Tuning a nanobody against a MarR family transcriptional regulator

The starting design is a 115-residue nanobody (VHH) modelled against a DNA-binding MarR family transcriptional regulator. All structures and outcomes here come from computation, and no affinity has been measured.

Starting nanobody: QVQLQESGGGLVQAGGSLRLSCAASGSISDDDIMTWYRQAPGKQREWVATMFVANYKLYASSVEGRFTLSRDNAKNTVYLQMNSLKPEDTAVYYCNLLRGYTQYWGQGTQVTVSS

Target: MSTVGDIADTTGTAQDPGSAPAPARTPAPARGHGMLLDDQLCFALYAASRAVTARYRPLLDELGLTYPQYLVMLVLWEQDSISVRDLGAALQLESSTLSPLLKRLEAGGLLRRERRTDDERSVAIRLTEAGARLQERARAVPVNIGEAMGLTPEQHTLTKQLLRLLTVNVGRE

Backbone model:
Amino acid sequence: MSTVGDIADTTGTAQDPGSAPAPARTPAPARGHGMLLDDQLCFALYAASRAVTARYRPLLDELGLTYPQYLVMLVLWEQDSISVRDLGAALQLESSTLSPLLKRLEAGGLLRRERRTDDERSVAIRLTEAGARLQERARAVPVNIGEAMGLTPEQHTLTKQLLRLLTVNVGRE
Amino acid sequence: QVQLQESGGGLVQAGGSLRLSCAASGSISDDDIMTWYRQAPGKQREWVATMFVANYKLYASSVEGRFTLSRDNAKNTVYLQMNSLKPEDTAVYYCNLLRGYTQYWGQGTQVTVSS
Repeated sequence: MSTVGDIADTTGTAQDPGSAPAPARTPAPARGHGMLLDDQLCFALYAASRAVTARYRPLLDELGLTYPQYLVMLVLWEQDSISVRDLGAALQLESSTLSPLLKRLEAGGLLRRERRTDDERSVAIRLTEAGARLQERARAVPVNIGEAMGLTPEQHTLTKQLLRLLTVNVGRE
Repeated sequence: QVQLQESGGGLVQAGGSLRLSCAASGSISDDDIMTWYRQAPGKQREWVATMFVANYKLYASSVEGRFTLSRDNAKNTVYLQMNSLKPEDTAVYYCNLLRGYTQYWGQGTQVTVSS
């Protein structure tokens, strides 16, 4: 089974709270299979995620970053000096996943972990000068990815809205 | 932090109309998702209608053609016009705003449709 337990919209009903089906139409007759790969929303999500991540790879290789490392840098470029906890919250990552990313970025000279002198239980993540300068070289990345997606501004916003809604719905219950 | 206040509910005869309002305490952006849900006594909350970016709106099949979403950005308010009401539309109606990954809920407004 290619679905991870998300079959809500493949049953042809629009009554599920938090689901946002396509514009309503007279429903097609129910399929006799329900198990076709082409009907699985979860496979579409998996395939899209892999395709976008693969498209990032040559761009991020130029920067010496993996995709998760790039996401960490995006947060730091927006807000330099952030706790490990707040960084994990922003990325929706557990500390066990985040810690190896931070260690590798620190070893690469792009950030450092600093224990605050007025609160030794608090660890801040800060950009190095090299990490801050890398932002300029990274500016082309979101432009290139956006062009590759080929979505109009309205489609881009709608896609983001649908993905956020899905994320909240499956994560909250 | 957004506060939502629903209004416009009440008692109405079958076939009648009501307009629900959901007023937000601040500006509603194009990235926000505004959704109406309803919950009848003893039943699970069900989706009614969602307003996405710009003019994209979706409705549950049970209400399509009878209910219409609209918004007034100057008043930070989303409306649900409910026409041709049926007794099965009786429920508490809740407004929801999804901003980023955070949901905000109103208190709900009662709609009662008598036969």

Numbering runs sequentially along each chain, without an antibody scheme, and residues belong to the nanobody unless I assign them to the target.

The nanobody sits along a helix near the target's C-terminus. In CDR1, D30, D31 and D32 make backbone hydrogen bonds to target Q161, I33 rests against that glutamine, and D31 forms a salt bridge with target K160. In CDR2, F52, V53 and Y56 gather around target L158. F52 also reaches target Q161 and L162, while V53 touches target T157 and makes a backbone hydrogen bond to target Q161. L58 meets target A20, in the N-terminal stretch. From CDR3, L98, Y101 and Q103 surround target V168.

Each mutant is built on the best design so far, the baseline, and compared with it.

1. Binding-wise, the D30→T plus Y101→D mutant is predicted to be severely impaired. In the baseline, D30 bonds to target Q161 through the backbone, and the Y101 ring lies across target R164, T167 and V168. The mutant cannot be placed reliably on the target. Trading a broad ring for a small acid could well be costly, but this pair does not separate the two mutations.

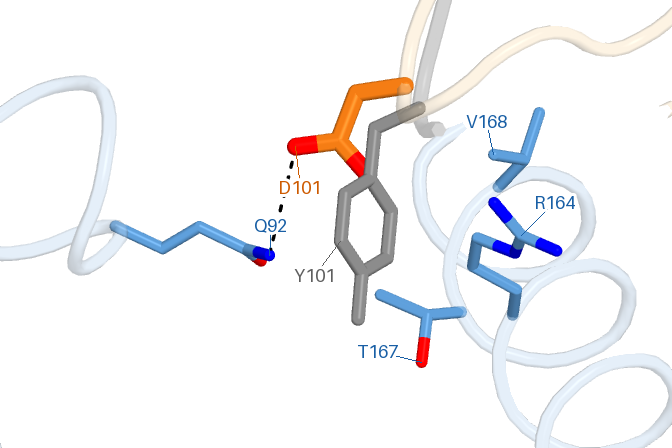
Y101→D near target Q92, R164, T167 and V168, with the old side chain in gray, the new one in orange and target residues in blue. Each close-up shows one of several predicted models, with close polar atoms joined by dashes; a bond that most other predictions lack is treated as absent in the text.

2. Once D32→L and L58→R are made, the predicted interaction with the target stays about as it is in the baseline. L32 keeps the backbone hydrogen bond to target Q161, which needs no particular side chain. R58 gives up leucine's contact with target A20 and finds no lasting partner. The nanobody shifts and D31 loses its salt bridge to target K160, yet there is no clear net cost. Neither mutation is kept.

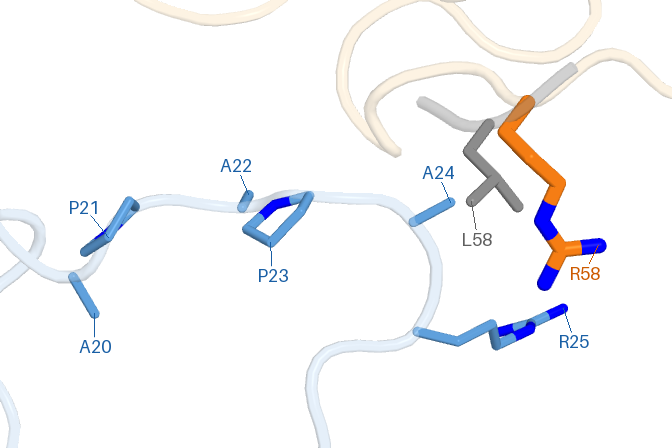
L58→R beside the target stretch from A20 to R25.

3. Binding is modelled for Y101→I, which hurts it badly. Tyrosine covers target R164, T167 and V168, whereas with isoleucine no dependable bound arrangement emerges. Hydrophobicity alone seems insufficient here, and the reach and flat face of the ring probably matter.

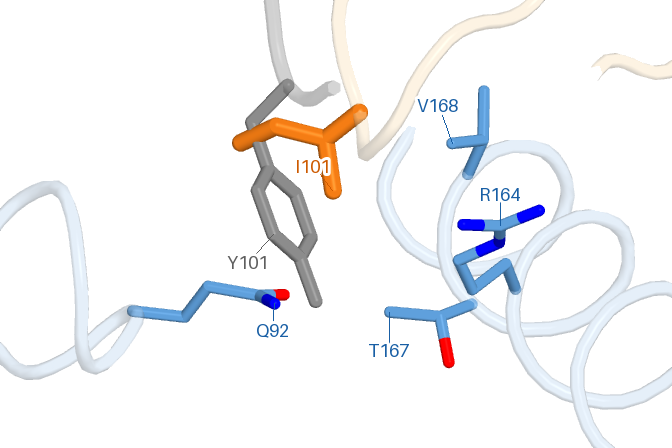
Y101→I with target Q92, R164, T167 and V168.

4. Against the target, the L58→S form is predicted to perform better than the baseline. The leucine contact with target A20 goes, serine makes no consistent contact, and the nanobody settles differently. The contacts do not explain the gain, though a small polar residue may let the rest of the interface seat more comfortably. S58 joins the baseline.

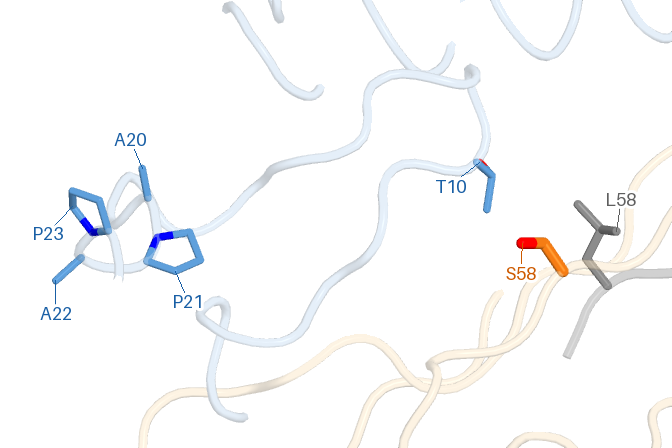
L58→S with target T10 and A20 to P23.

5. The likely effect of D31→A is that predicted binding gets weaker. Alanine retains the backbone hydrogen bond to target Q161 but cannot form the salt bridge to target K160, and the pose moves. This suggests that the acidic side chain contributes something beyond the backbone bond. The baseline keeps D31.

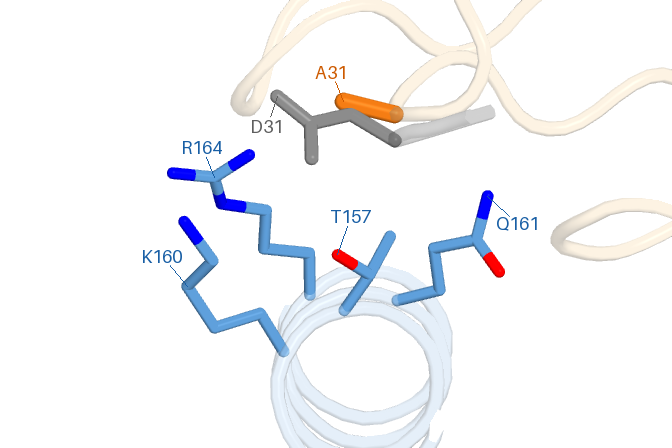
D31→A with target T157, K160, Q161 and R164.

6. Binding-wise, the D32→Y mutant is computed to be impaired. Position 32 keeps its backbone hydrogen bond to target Q161, but its neighbours rearrange as the nanobody shifts. D30 and D31 lose their backbone bonds to that glutamine, and F52 loses contact with it. D31 gains a different hydrogen bond to it and a salt bridge to target R164, apparently too little to compensate. The mutation is dropped.

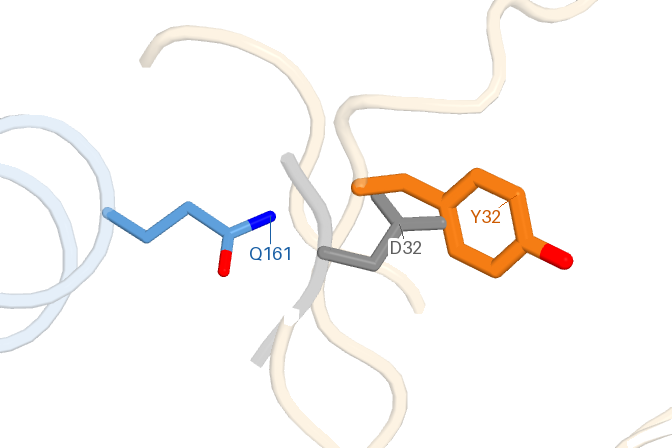
D32→Y beside target Q161.

7. Once I33→F and Y56→F are made, the modelled interaction is severely undermined. In the baseline, I33 leans on target Q161 and Y56 on target L158, while the mutant has no trustworthy placement. A ring at 33 might crowd the hydrogen bonds around the glutamine, but the lost hydroxyl at 56 cannot be ruled out.

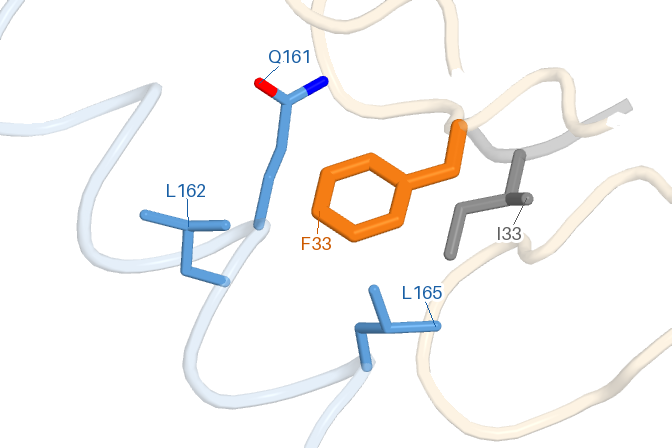
I33→F with target Q161, L162 and L165.

8. Binding is modelled for D31→E with Q103→E, which together help it. E31, one methylene longer than aspartate, forms salt bridges to both target K160 and R164 and keeps its backbone bond to target Q161. E103 still rests on target V168 and adds a salt bridge to target R172. In the adjusted pose, Y56 also meets target E154. Both acids plausibly complement the basic side chains along this helix, although neither can be credited alone. Both are carried forward with S58.

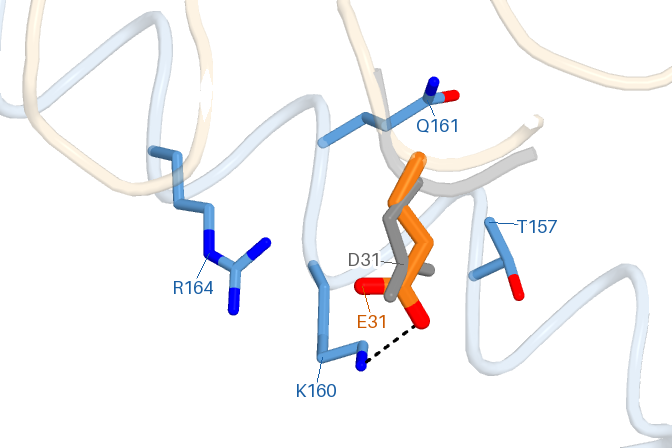
D31→E with target T157, K160, Q161 and R164.

9. Against the target, the V53→P plus G100→A form is predicted to perform far worse than the baseline. V53 lies against target T157, L158 and Q161, with a backbone hydrogen bond to the last, while G100 only grazes target R164. The mutant's pose is too uncertain to read. Both mutations restrict backbone freedom, so either could distort its loop.

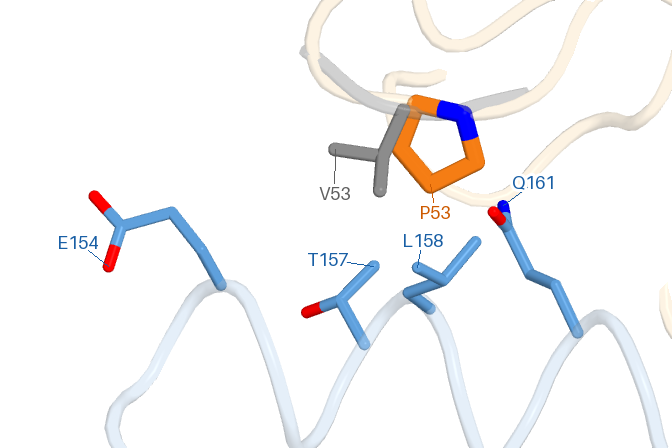
V53→P with target E154, T157, L158 and Q161.

10. The expected effect of E31→R is that binding gets much weaker. An acid paired with target K160 and R164 becomes a positive charge, and no convincing complex results. Charge repulsion is the natural inference, and it fits the milder loss when alanine simply removes the charge at this position.

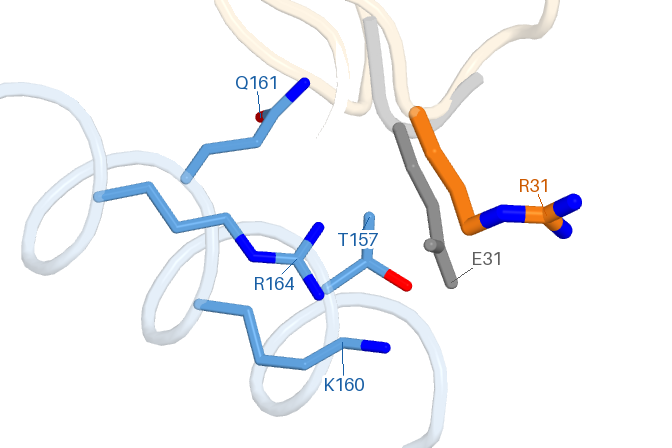
E31→R laid onto the earlier design's pose, with target T157, K160, Q161 and R164.

11. Binding-wise, the Y56→H mutant is essentially unchanged in the prediction. Tyrosine touches target E154 and L158, and histidine keeps the leucine contact while hydrogen bonding to the glutamate. A smaller polar ring seems able to do the same job, but the new bond brings no clear advantage. Y56 stays.

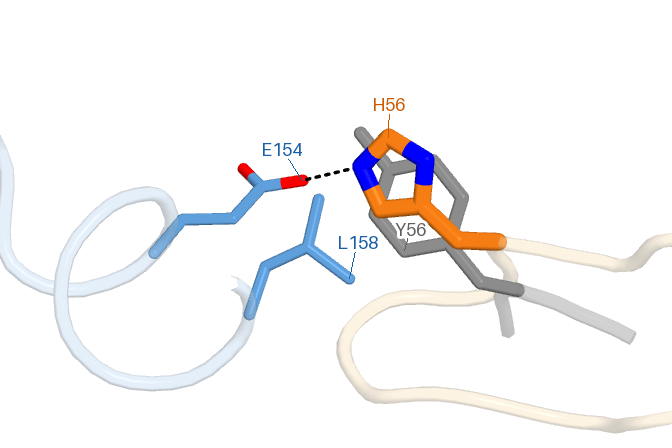
Y56→H with target E154 and L158.

12. Once F52→L is made, the computed interaction is preserved at about the baseline level. Leucine still contacts target L158, Q161 and L162, though it lacks phenylalanine's contact with target L165. The nanobody moves, and Y56 parts from target E154. An aliphatic side chain appears adequate for this leucine-rich patch, but with no gain, F52 remains.

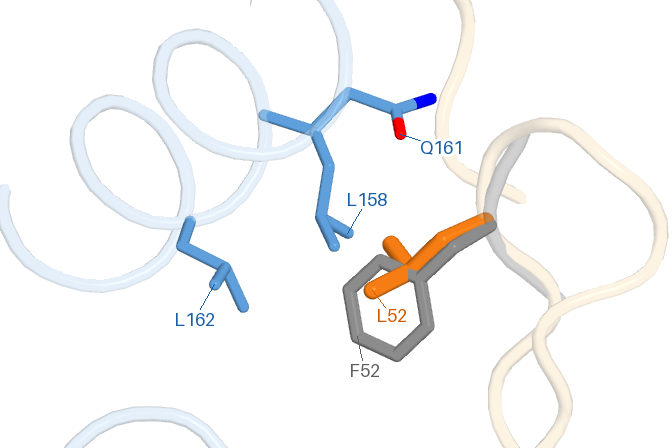
F52→L with target L158, Q161 and L162, the old binder laid onto the new pose.

13. Binding is modelled for V53→P alone, which hurts it greatly. Proline touches target Q161 but loses valine's backbone hydrogen bond to it, along with the contacts to target T157 and L158. The D32 backbone bond and the F52 contact with target Q161 also disappear. Proline has no amide hydrogen and constrains the backbone, which probably disrupts this network. It is damaging enough without G100→A, whose own effect remains unknown.

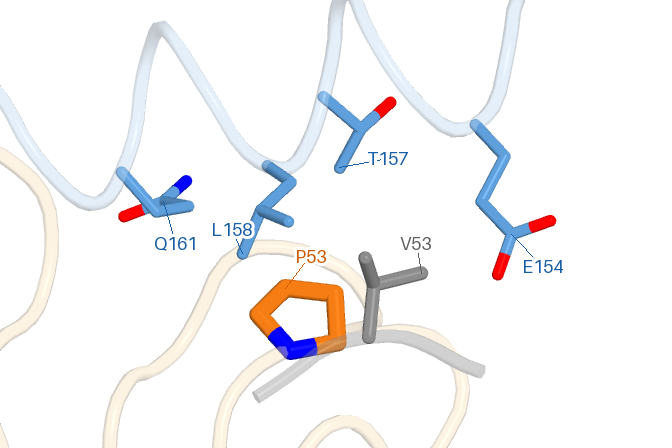
V53→P beside target E154, T157, L158 and Q161.

14. Against the target, the Y56→W plus G100→P form is computed to perform far worse than the baseline. Beforehand, Y56 contacts target E154 and L158, and G100 just brushes target R164. Afterwards, the nanobody has no well-defined position. Tryptophan may be too bulky, or proline may bend CDR3 right beside Y101, and the pair cannot tell us which.

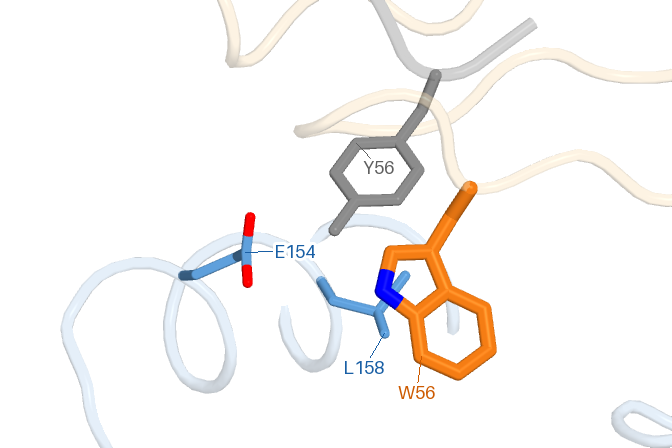
Y56→W with target E154 and L158.

15. The likely effect of L98→R is that modelled binding gets much weaker. L98 fits against target L165 and V168, and the arginine mutant yields no reliable pose. Presumably a charged group is hard to bury on this nonpolar patch, particularly with target R164 and R172 nearby.

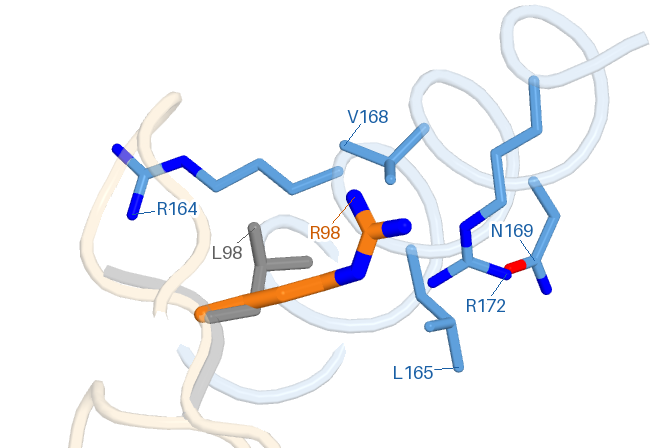
L98→R laid onto the earlier design's pose, with target R164, L165, V168, N169 and R172.

16. Binding-wise, the V53→S mutant is predicted to be improved. Valine's contacts with target T157, L158 and Q161 go, including its backbone hydrogen bond, and serine has no persistent partner. As the nanobody repositions, F52 gains a backbone bond to target Q161 and Y56 loses touch with target E154. One reading is that serine lets the neighbouring backbone take over the bond, something not seen with proline. S53 enters the baseline.

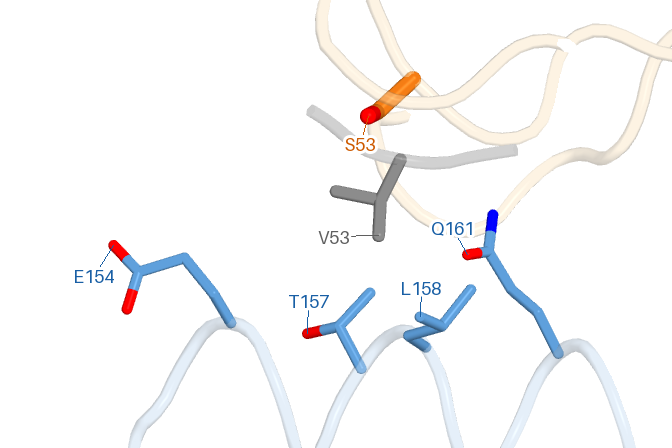
V53→S with target E154, T157, L158 and Q161.

17. Once Y56→H is made on this new baseline, the predicted interaction is about the same. The pose changes, but histidine rests against target L158 just as tyrosine does. Getting this result in two backgrounds suggests that either ring will serve. Y56 is retained.

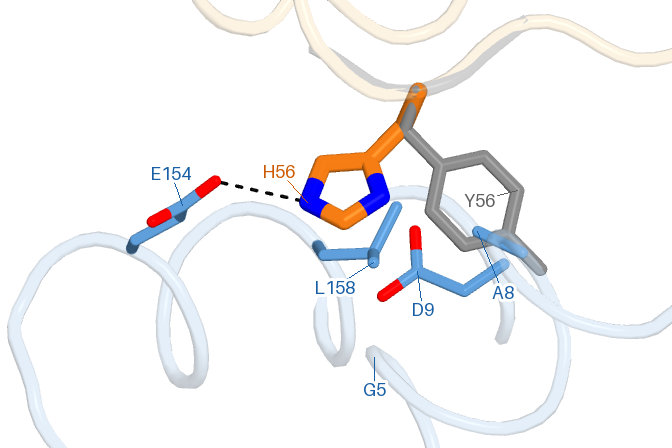
Y56→H with target G5, A8, D9, E154 and L158, the old binder laid onto the new pose.

18. Binding is modelled for Y101→N, which hurts it severely. Tyrosine here spans target Q92, R164, T167 and V168. In a shifted pose, asparagine makes only glancing contact with target Q92, R164 and V168. Together with the isoleucine result, this points to a need for a large aromatic surface. The baseline keeps Y101.

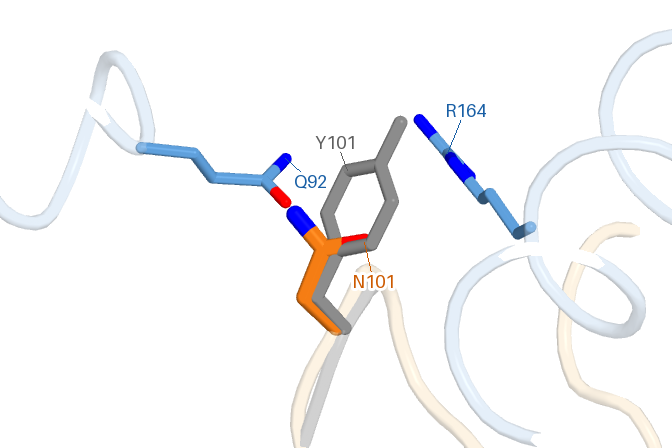
Y101→N with target Q92 and R164, the old binder laid onto the new pose.

The best design overall carries D31→E, V53→S, L58→S and Q103→E. It is predicted to bind far better than the starting nanobody, although confidence in its modelled interface is only moderate.

Final nanobody: QVQLQESGGGLVQAGGSLRLSCAASGSISDEDIMTWYRQAPGKQREWVATMFSANYKSYASSVEGRFTLSRDNAKNTVYLQMNSLKPEDTAVYYCNLLRGYTEYWGQGTQVTVSS

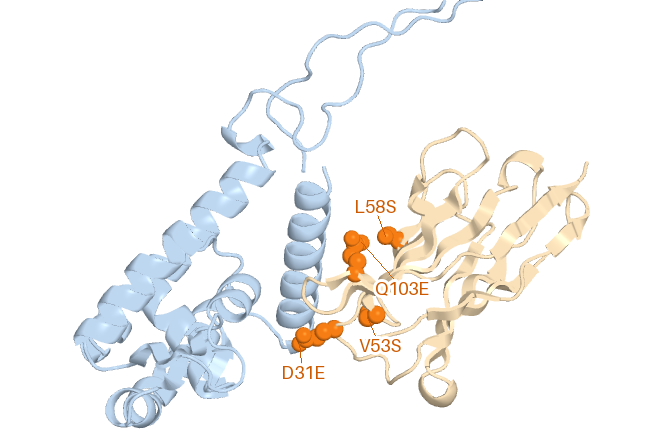
The whole final complex, with the target in pale blue, the nanobody in pale orange and side chains that differ from the start as orange spheres.

For this target, the predictions favor a binder that surrounds target Q161 with backbone hydrogen bonds, here from positions 30, 31, 32 and 52, with I33 alongside. They favor acids facing the helix's basic residues: E31 toward target K160 and R164, and E103 toward target R172, a benefit seen with the two glutamates together. The nonpolar surface is best covered by phenylalanine or leucine at 52, leucine at 98 against target L165 and V168, and the tyrosine ring at 101. Position 56 takes tyrosine or histidine, and small polar serines suit 53 and 58 even without lasting contacts of their own.

The predictions argue against removing or reversing the charge at 31, and against tyrosine at 32, proline at 53, arginine at 98 or a smaller, nonaromatic residue at 101. Treat D30→T, I33→F, Y56→F, Y56→W and replacements of G100 with caution, since they appear only in poorly performing double mutants and their individual effects are unresolved.